Engineer: An exposed β-strand offers backbone groups that need hydrogen-bond partners, amid a mix of charged and oily side chains. How does a binder satisfy them all? The target is a POTRA domain of TP_0326, a putative outer membrane protein assembly factor from Treponema pallidum.

Target sequence: TVVSRIQFKGNKAFTESVLKKVLSTQEARFLTSGVFKENALEADKAAVHSYYAERGYIDARVEGVAKTVDKKTDASRNLVTLTYTVVEG

Starting 86-residue minibinder: SEDFLEEVGDKAAELVKEKYGVKDLTWKVTLDVDSKNKYTFTFEFIDNDGPDGEPIDLPAIRIVFNKEPTVEQVVAEFEKKLAALQ

A model of the two together, with the target as the first chain:
């Protein structure tokens, strides 16, 4: 399984591109495996909070995280998307 | 080594193929984990063997757990909800 895409919702102050760089979880290449793991998720939530807090958004948080796996019969690979929902405060 | 959500999706898909007699199935499973540790699974299926080759949306199934479930727990609950569909 590959984490193929990371996206954000609710991020008005900072772009998806900027926020992706804050995460320890990175978009995986087709040939490498990415995993949705609880401890990595908590670290990523904390990183997003810290990035916002240092820039004046002290109440910003990750409200939730969703992982979506899309698969067709006989597909050679899965499309995996992580979606971070942010509340900026 | 197999991803948890992929394993859940593959097992759910086999049950759906059996129930509806589908050979060519597209599936999507979304796991949403909120700040209160509510685990919400949403299963969506498309039957690609529809009339004239048109994809048909099959009934979606939503399952909620208040703590992290095992693959077996999710699949068991999925099978229950699937069986309850007409």
């Amino acid at each position: 399984t590959v984490v193929s895409r990371i996206q954000f919702k609710g991020n008005k102050a900072f772009t998806e591109s900027v926020l992706k760089k804050v995460l320890s979880t990175q978009e995986a290449r087709f040939l490498t495996s990415g995993v949705f793991k609880e401890n990595a998720l908590e670290a990523d939530k904390a990183a997003v909070h810290s990035y916002y807090a240092e820039r004046g958004y002290i109440d910003a948080r990750v409200e939730g995280v969703a992982k979506t796996v899309d698969k067709k019969t006989d597909a050679s690979r899965n499309l995996v998307t992580l979606t971070y929902t942010v509340v900026e405060g | 080594s197999e991803d948890f959500l992929e394993e859940v999706g593959d097992k759910a898909a086999e049950l759906v193929k059996e129930k509806y007699g589908v050979k060519d199935l597209t599936w999507k499973v979304t796991l949403d984990v909120d700040s209160k540790n509510k685990y919400t699974f949403t299963f969506e299926f498309i039957d690609n063997d529809g009339p004239d080759g048109e994809p048909i949306d099959l009934p979606a199934i939503r399952i909620v757990f208040n703590k992290e479930p095992t693959v077996e727990q999710v699949v068991a609950e999925f099978e229950k909800k699937l069986a309850a569909l007409q």

Analyst: The structures and changes in binding are all computed, not measured. The binder's first strand pairs with target residues 65 to 73, with its first helix alongside. Substitutions are always in the binder, and each design is compared with the parent, the best so far.

Engineer: Helix residue Glu6 forms a salt bridge with target Lys71 and a hydrogen bond with Asn78; strand residue Thr30 hydrogen-bonds to target Thr68. How does Glu6Ala/Thr30Ile change binding?

Analyst: It erodes predicted binding, and no reliable pose emerges. Alanine cannot pair with lysine, which may matter, but neither substitution is isolated.

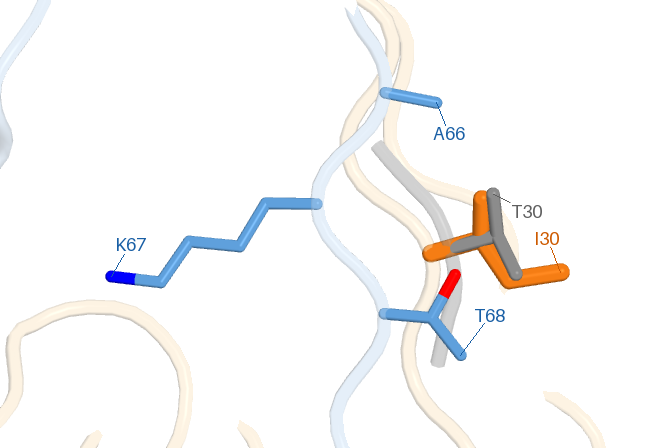
Thr30Ile, old side chain gray and new orange, with target Ala66, Lys67 and Thr68 in blue. Here and below, any dashes link polar atoms that lie close in one sampled model; a bond that most other predictions lack is treated as absent in the text.

Engineer: Along the strand, Trp27 lies against target Val69 and Lys71, Lys28 against Thr68 and Asp70, and Thr30 bonds to Thr68. What does Trp27Gln/Lys28Asn/Thr30Asn do to the bound state?

Analyst: The modelled complex is greatly destabilised, its geometry uncertain. Losing tryptophan's broad nonpolar surface is one plausible cause.

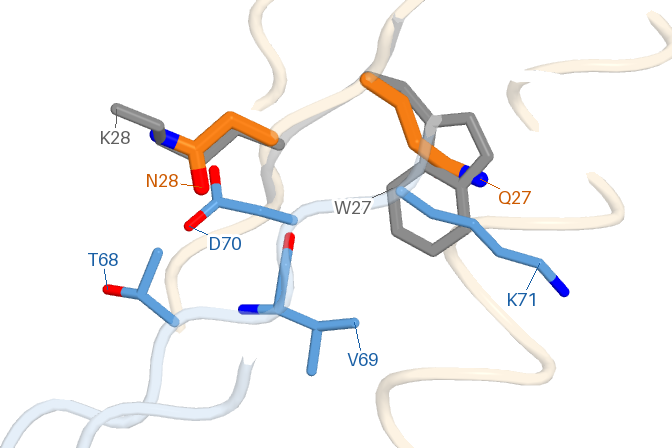
Trp27Gln and Lys28Asn, laid onto the parent's pose, beside target Thr68 through Lys71.

Engineer: Loop residue Asp3 pairs with target Lys67. In the helix, Leu5 touches target Lys67 and Val69, and Asp10 pairs with Lys71. Does Asp3Lys/Leu5Phe/Asp10Asn outperform the parent?

Analyst: No, it is predicted to underperform, with no dependable pose. Added positive charge near target lysines, or the bulkier ring, could be responsible.

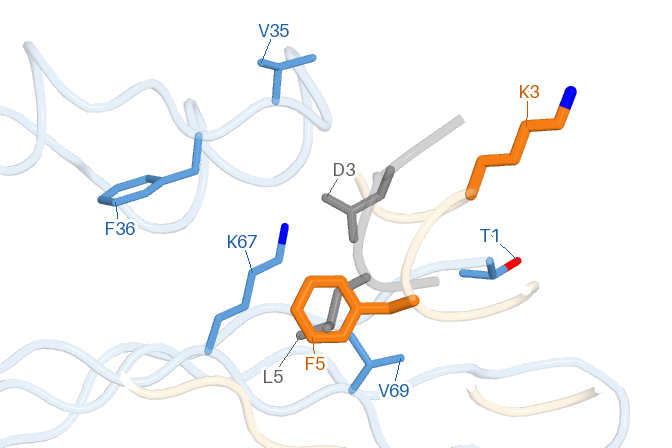
Asp3Lys and Leu5Phe with target Val35, Phe36, Lys67 and Val69.

Engineer: Asp3Gln/Ser35His changes that same aspartate and a loop serine that grazes target Glu63. Is binding better, or not?

Analyst: It is predicted to be far worse. The binder cannot be placed reliably, so contacts offer no explanation.

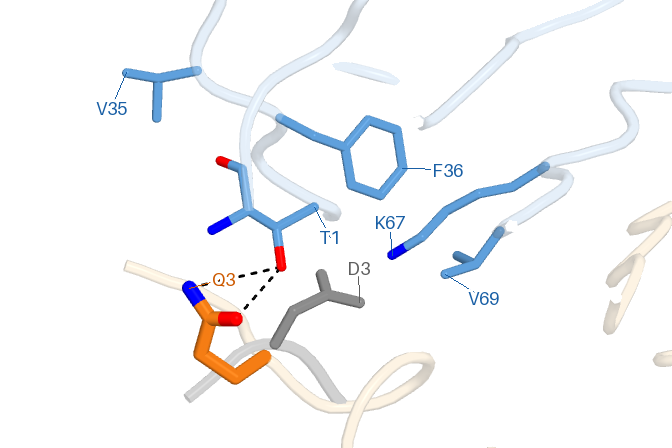
Asp3Gln with target Val35, Phe36, Lys67 and Val69.

Engineer: Strand residue Val29 pairs through its backbone with target Val69, while loop residue Lys36 has no lasting contact. How does Val29Ala/Lys36Asn affect binding?

Analyst: Predicted binding stays about the same, so the starting design remains the parent. Ala29 keeps the backbone bond, which needs no particular side chain, though binder Leu25 loses its pairing with target Thr73.

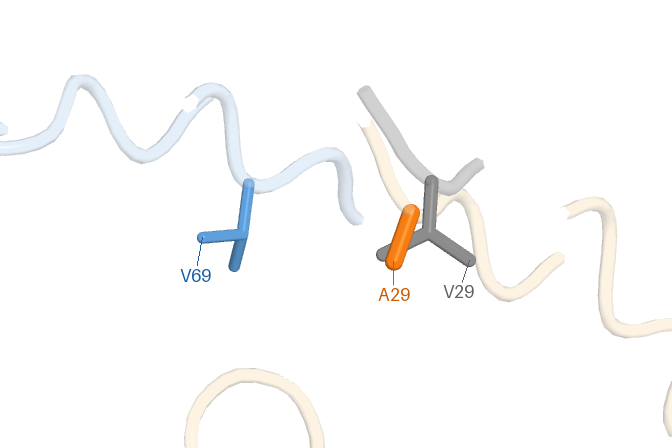
Val29Ala opposite target Val69.

Engineer: Strand residue Asp32 rests against target Ala66. How would you characterise the bound state after Asp32Tyr?

Analyst: It is stabilised in the prediction, and this becomes the parent. Tyr32 spreads across target Gly64, Val65 and Ala66. Glycine and alanine leave a flat, exposed surface that probably suits an aromatic ring better than a short carboxylate.

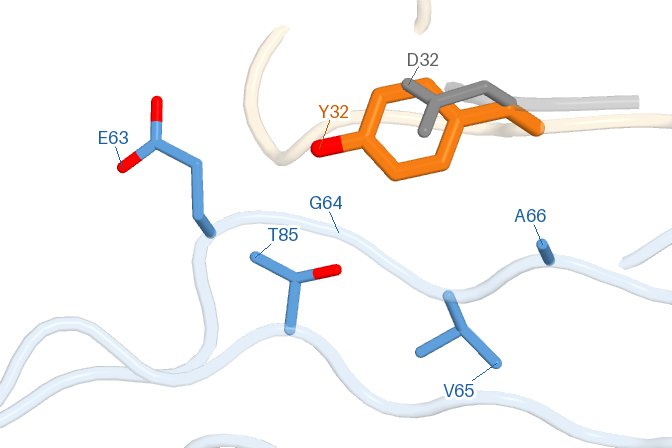
Asp32Tyr with target Glu63 through Ala66 and Thr85.

Engineer: Asp3Asn removes the loop charge paired with target Lys67. Does it beat the new parent?

Analyst: No, computed binding is on par, so Asp3 stays. Asn3 only brushes the lysine, suggesting that this salt bridge is dispensable and that its loss alone does not explain the earlier setbacks.

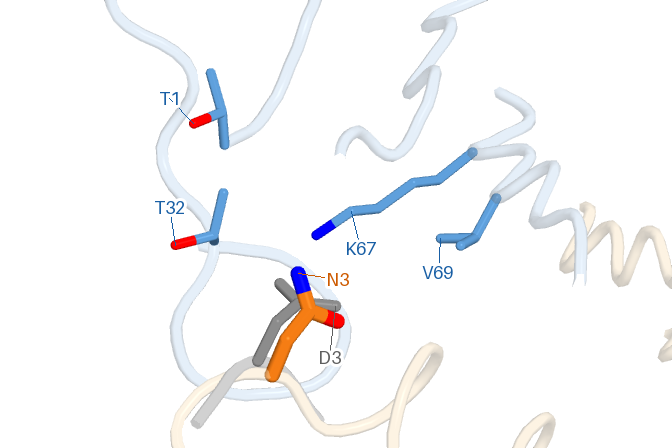
Asp3Asn with target Thr1, Thr32, Lys67 and Val69.

Engineer: Strand residue Val33 touches target Phe36 and pairs with the backbone of Val65. Is binding better after Val33Ile?

Analyst: Not better; it is predicted to be about unchanged, and the parent stands. Isoleucine keeps both contacts, its extra carbon apparently adding little.

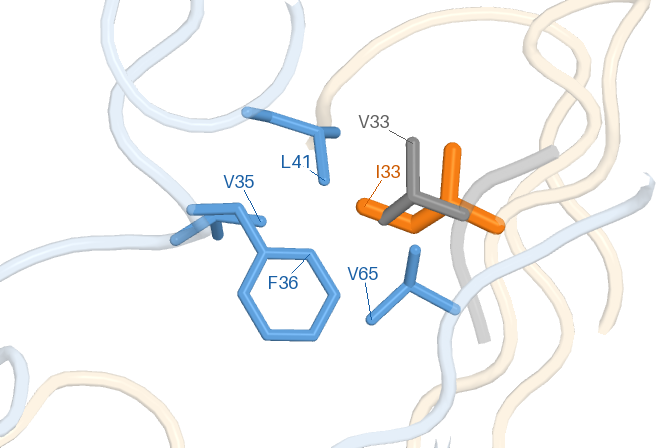
Val33Ile with target Val35, Phe36, Leu41 and Val65.

Engineer: Val29Leu/Val33Leu changes both those strand valines, one opposite target Val69, the other against Phe36 and Val65. What happens to binding?

Analyst: Predicted binding rises, and both leucines are carried forward. Their partners are unchanged, so the contacts do not explain the gain. Leucine branches farther from the backbone and may fit better, at the interface or within the binder, but neither position can take sole credit.

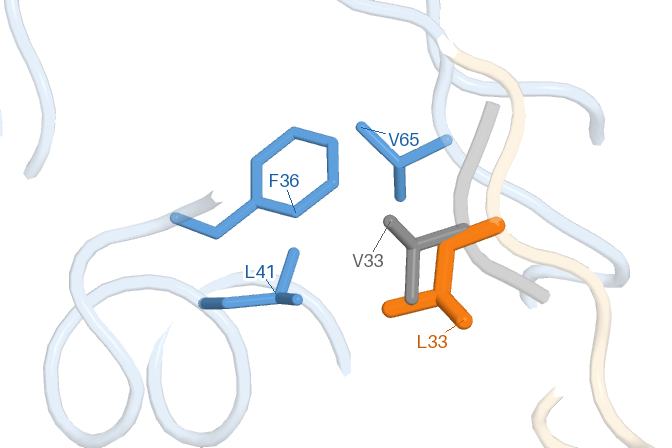
Val33Leu with target Phe36, Leu41 and Val65.

Engineer: Leu29 pairs with target Val69, and Tyr32 covers target Gly64 through Ala66. What is the impact of Leu29Ala/Tyr32Glu on the complex?

Analyst: It is strongly destabilised in the model. Ala29 keeps its backbone bond, but Glu32 only skims target Val65 and Ala66. Since alanine was tolerated at 29 earlier, losing the ring is the likelier cause, though the leucine may also count.

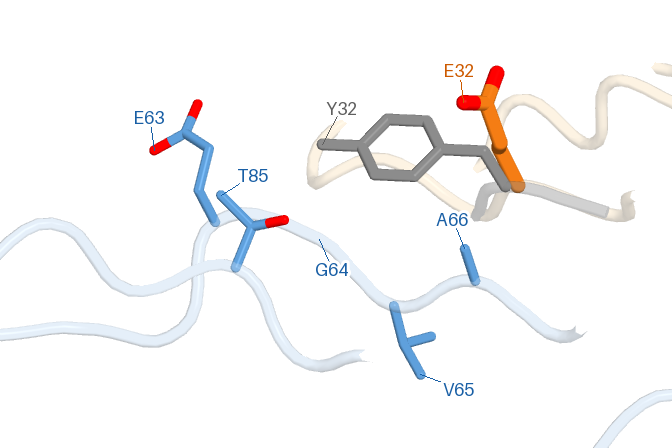
Tyr32Glu with target Glu63 through Ala66 and Thr85.

Engineer: Helix residue Phe4 makes a backbone bond with target Thr32 and lies over Ser33, Gly34 and Val35. Phe4Asp/Thr30Ser/Tyr32Ala also alters the partners of target Thr68 and the Gly64 patch. Does it outperform the parent?

Analyst: No, predicted binding falls far short, without a trustworthy pose. Removing both aromatic rings probably sacrifices much of the packing, although the individual effects cannot be separated.

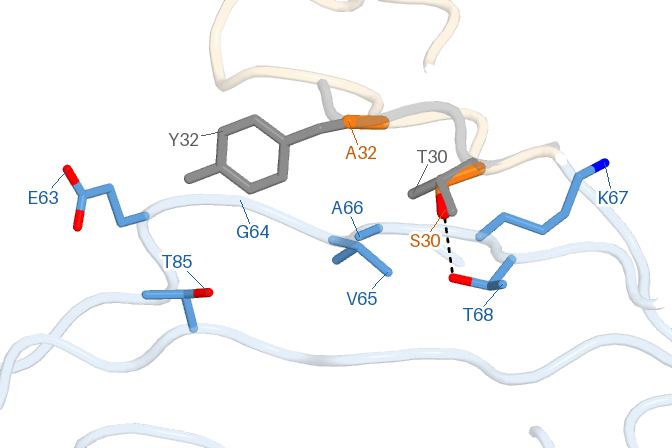
Thr30Ser and Tyr32Ala with target Glu63 through Thr68.

Engineer: Thr30Glu alone replaces the strand hydroxyl bonded to target Thr68. Better binding, or not?

Analyst: About unchanged in the prediction, so Thr30 stays. Glu30 leans on target Ala66 instead, suggesting that the hydrogen bond is replaceable.

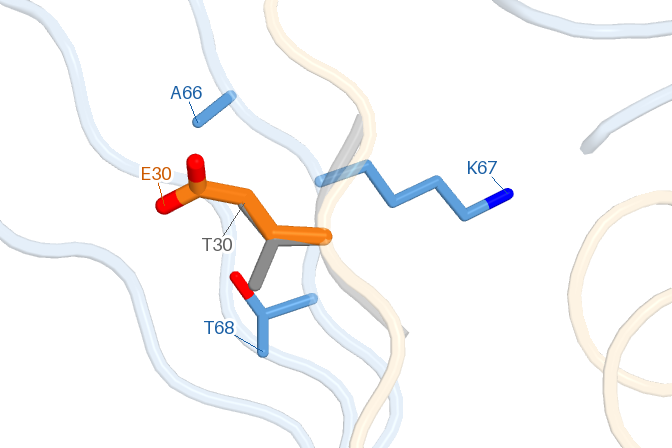
Thr30Glu with target Ala66, Lys67 and Thr68.

Engineer: In this parent, helix residue Lys17 just reaches target Thr73, and strand residue Asp34 grazes target Glu63 and Gly64. How does Lys17Ser/Asp34Tyr change binding?

Analyst: It sharply erodes predicted binding. Ser17 has no stable contact. Tyr34 settles on target Gly64 while Tyr32 loses it, so the rings may compete. Binder Leu31 also leaves target Phe36, and a new salt bridge from Asp24 to target Lys72 apparently cannot compensate. Either substitution could contribute.

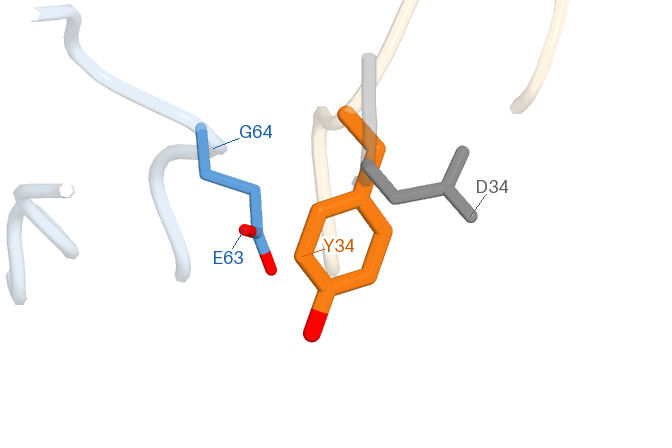
Asp34Tyr with target Glu63 and Gly64.

Engineer: Strand residue Leu31 touches target Val35 and Phe36 and pairs with the backbone of Lys67. In the loops, Ser35 now pairs with target Glu63's backbone, and Ala60 has no regular contact. What does Leu31Gly/Ser35Asp/Ala60Gly do to the bound state?

Analyst: The computed complex is stabilised, and all three enter the parent. Gly31 and Asp35 keep the backbone bonds, Asp35 adds a salt bridge to target Arg61, and Gly60 stays out of contact. The leucine's packing disappears, while target Val35 gains binder Phe41 and loses packing from Glu68. The new charge pair and repacking may outweigh binder Asp24 approaching the like-charged target Asp74, but no substitution is isolated.

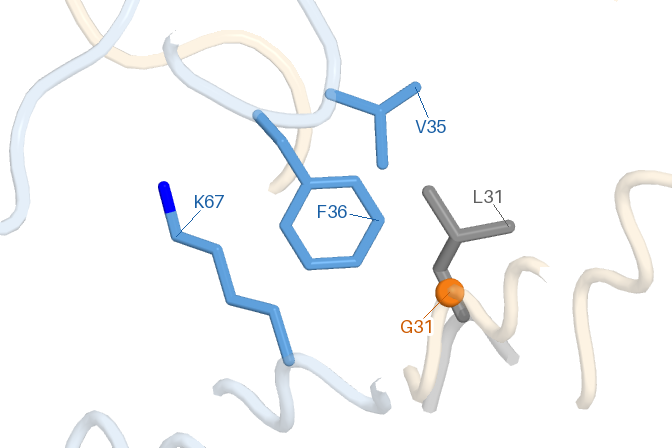
Leu31Gly with target Val35, Phe36 and Lys67.

Engineer: In the helix, Leu5 rests on target Lys67 and Val69, and Glu6 pairs with target Lys71. Does Leu5Glu/Glu6Arg surpass this parent?

Analyst: No, it is expected to bind far more weakly. Glu5 keeps the packing and adds a salt bridge to target Lys67; Arg6 reaches target Val69 and the backbone of Thr73. However, the Lys71 pairing goes, and binder Asp3 and Phe4 lose contacts with the target loop at Leu31 and Thr32. Those losses probably outweigh the gains.

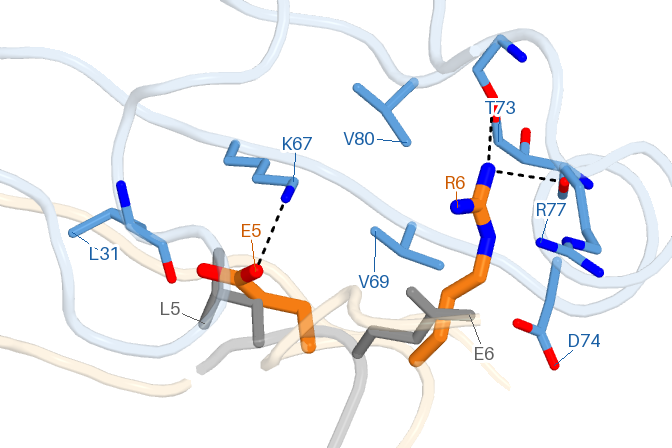
Leu5Glu and Glu6Arg with target Leu31, Lys67, Val69 and Thr73.

Engineer: Leu33 touches target Phe36 and pairs with the backbone of Val65. Is binding better after Leu33Pro?

Analyst: No, the prediction is much worse. Pro33 touches target Phe36, Glu38, Leu41 and Lys67, and Asp34 gains contacts including a salt bridge to target Lys45. But position 33 loses its backbone bond, and Asp3 and Phe4 release target Thr32. Proline lacks an amide hydrogen and probably distorts the strand pairing.

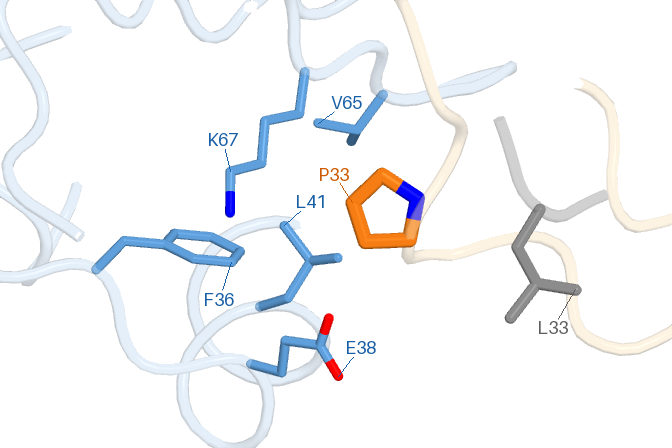
Leu33Pro, with the parent laid onto the new pose, beside target Phe36, Glu38, Leu41, Val65 and Lys67.

Engineer: Loop residue Glu2 brushes target Thr32 and Ser33, Leu5 lies on target Lys67 and Val69, and Asp10 pairs with target Lys71. How does Glu2Asp/Leu5Arg/Asp10Gly change binding?

Analyst: It greatly weakens predicted binding and leaves the pose unresolved. Arginine may be repelled by target Lys67, while glycine removes a charge partner and could loosen the helix.

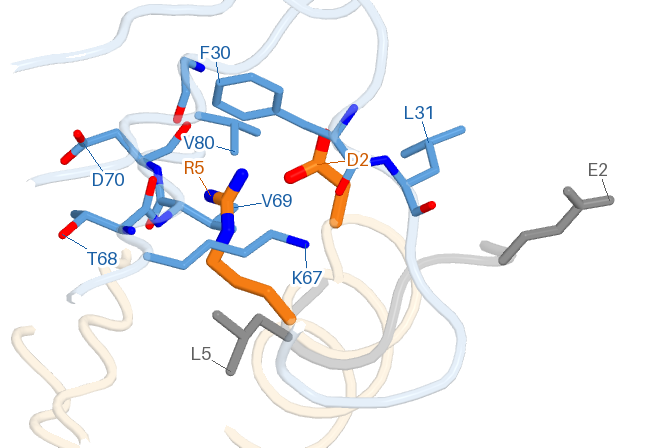
Glu2Asp and Leu5Arg, laid onto the parent's pose, with target Phe30, Leu31, Lys67 and Val69.

Engineer: Which design is best overall?

Analyst: The one carrying Val29Leu/Leu31Gly/Asp32Tyr/Val33Leu/Ser35Asp/Ala60Gly. It is predicted to bind far better than the start, with a confidently modelled interface.

Its sequence: SEDFLEEVGDKAAELVKEKYGVKDLTWKLTGYLDDKNKYTFTFEFIDNDGPDGEPIDLPGIRIVFNKEPTVEQVVAEFEKKLAALQ

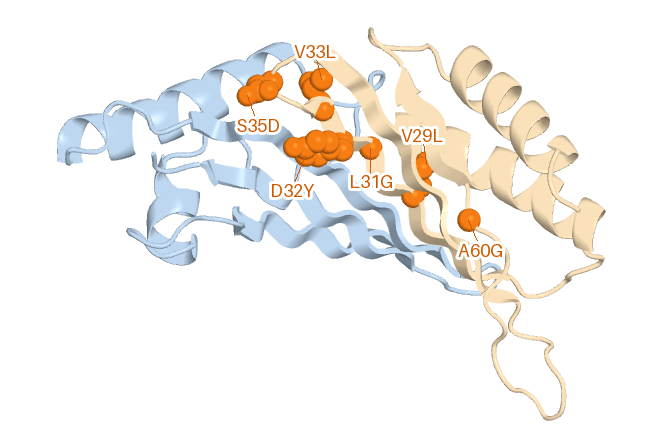
The final complex, target pale blue and binder pale orange, with side chains that differ from the start as orange spheres.

Engineer: What does this target want from a binder?

Analyst: The predictions favour unbroken backbone pairing from binder positions 25 to 35, along target Thr73 back to Glu63. The clearest side-chain preference is an aromatic ring at 32, over target Gly64 through Ala66. Leucines at 29 and 33 are favoured together, as is aspartate at 35, facing target Arg61, combined with glycines at 31 and 60.

On the less direct evidence of combined substitutions, they also favour keeping the binder's nonpolar Phe4, Leu5 and Trp27, and acids at 6 and 10 facing target Lys71. Position 3 tolerates asparagine, and position 30 glutamate. They argue against proline in the paired strand, and more tentatively against positive charge near the target's lysines or a second ring at 34 beside Tyr32.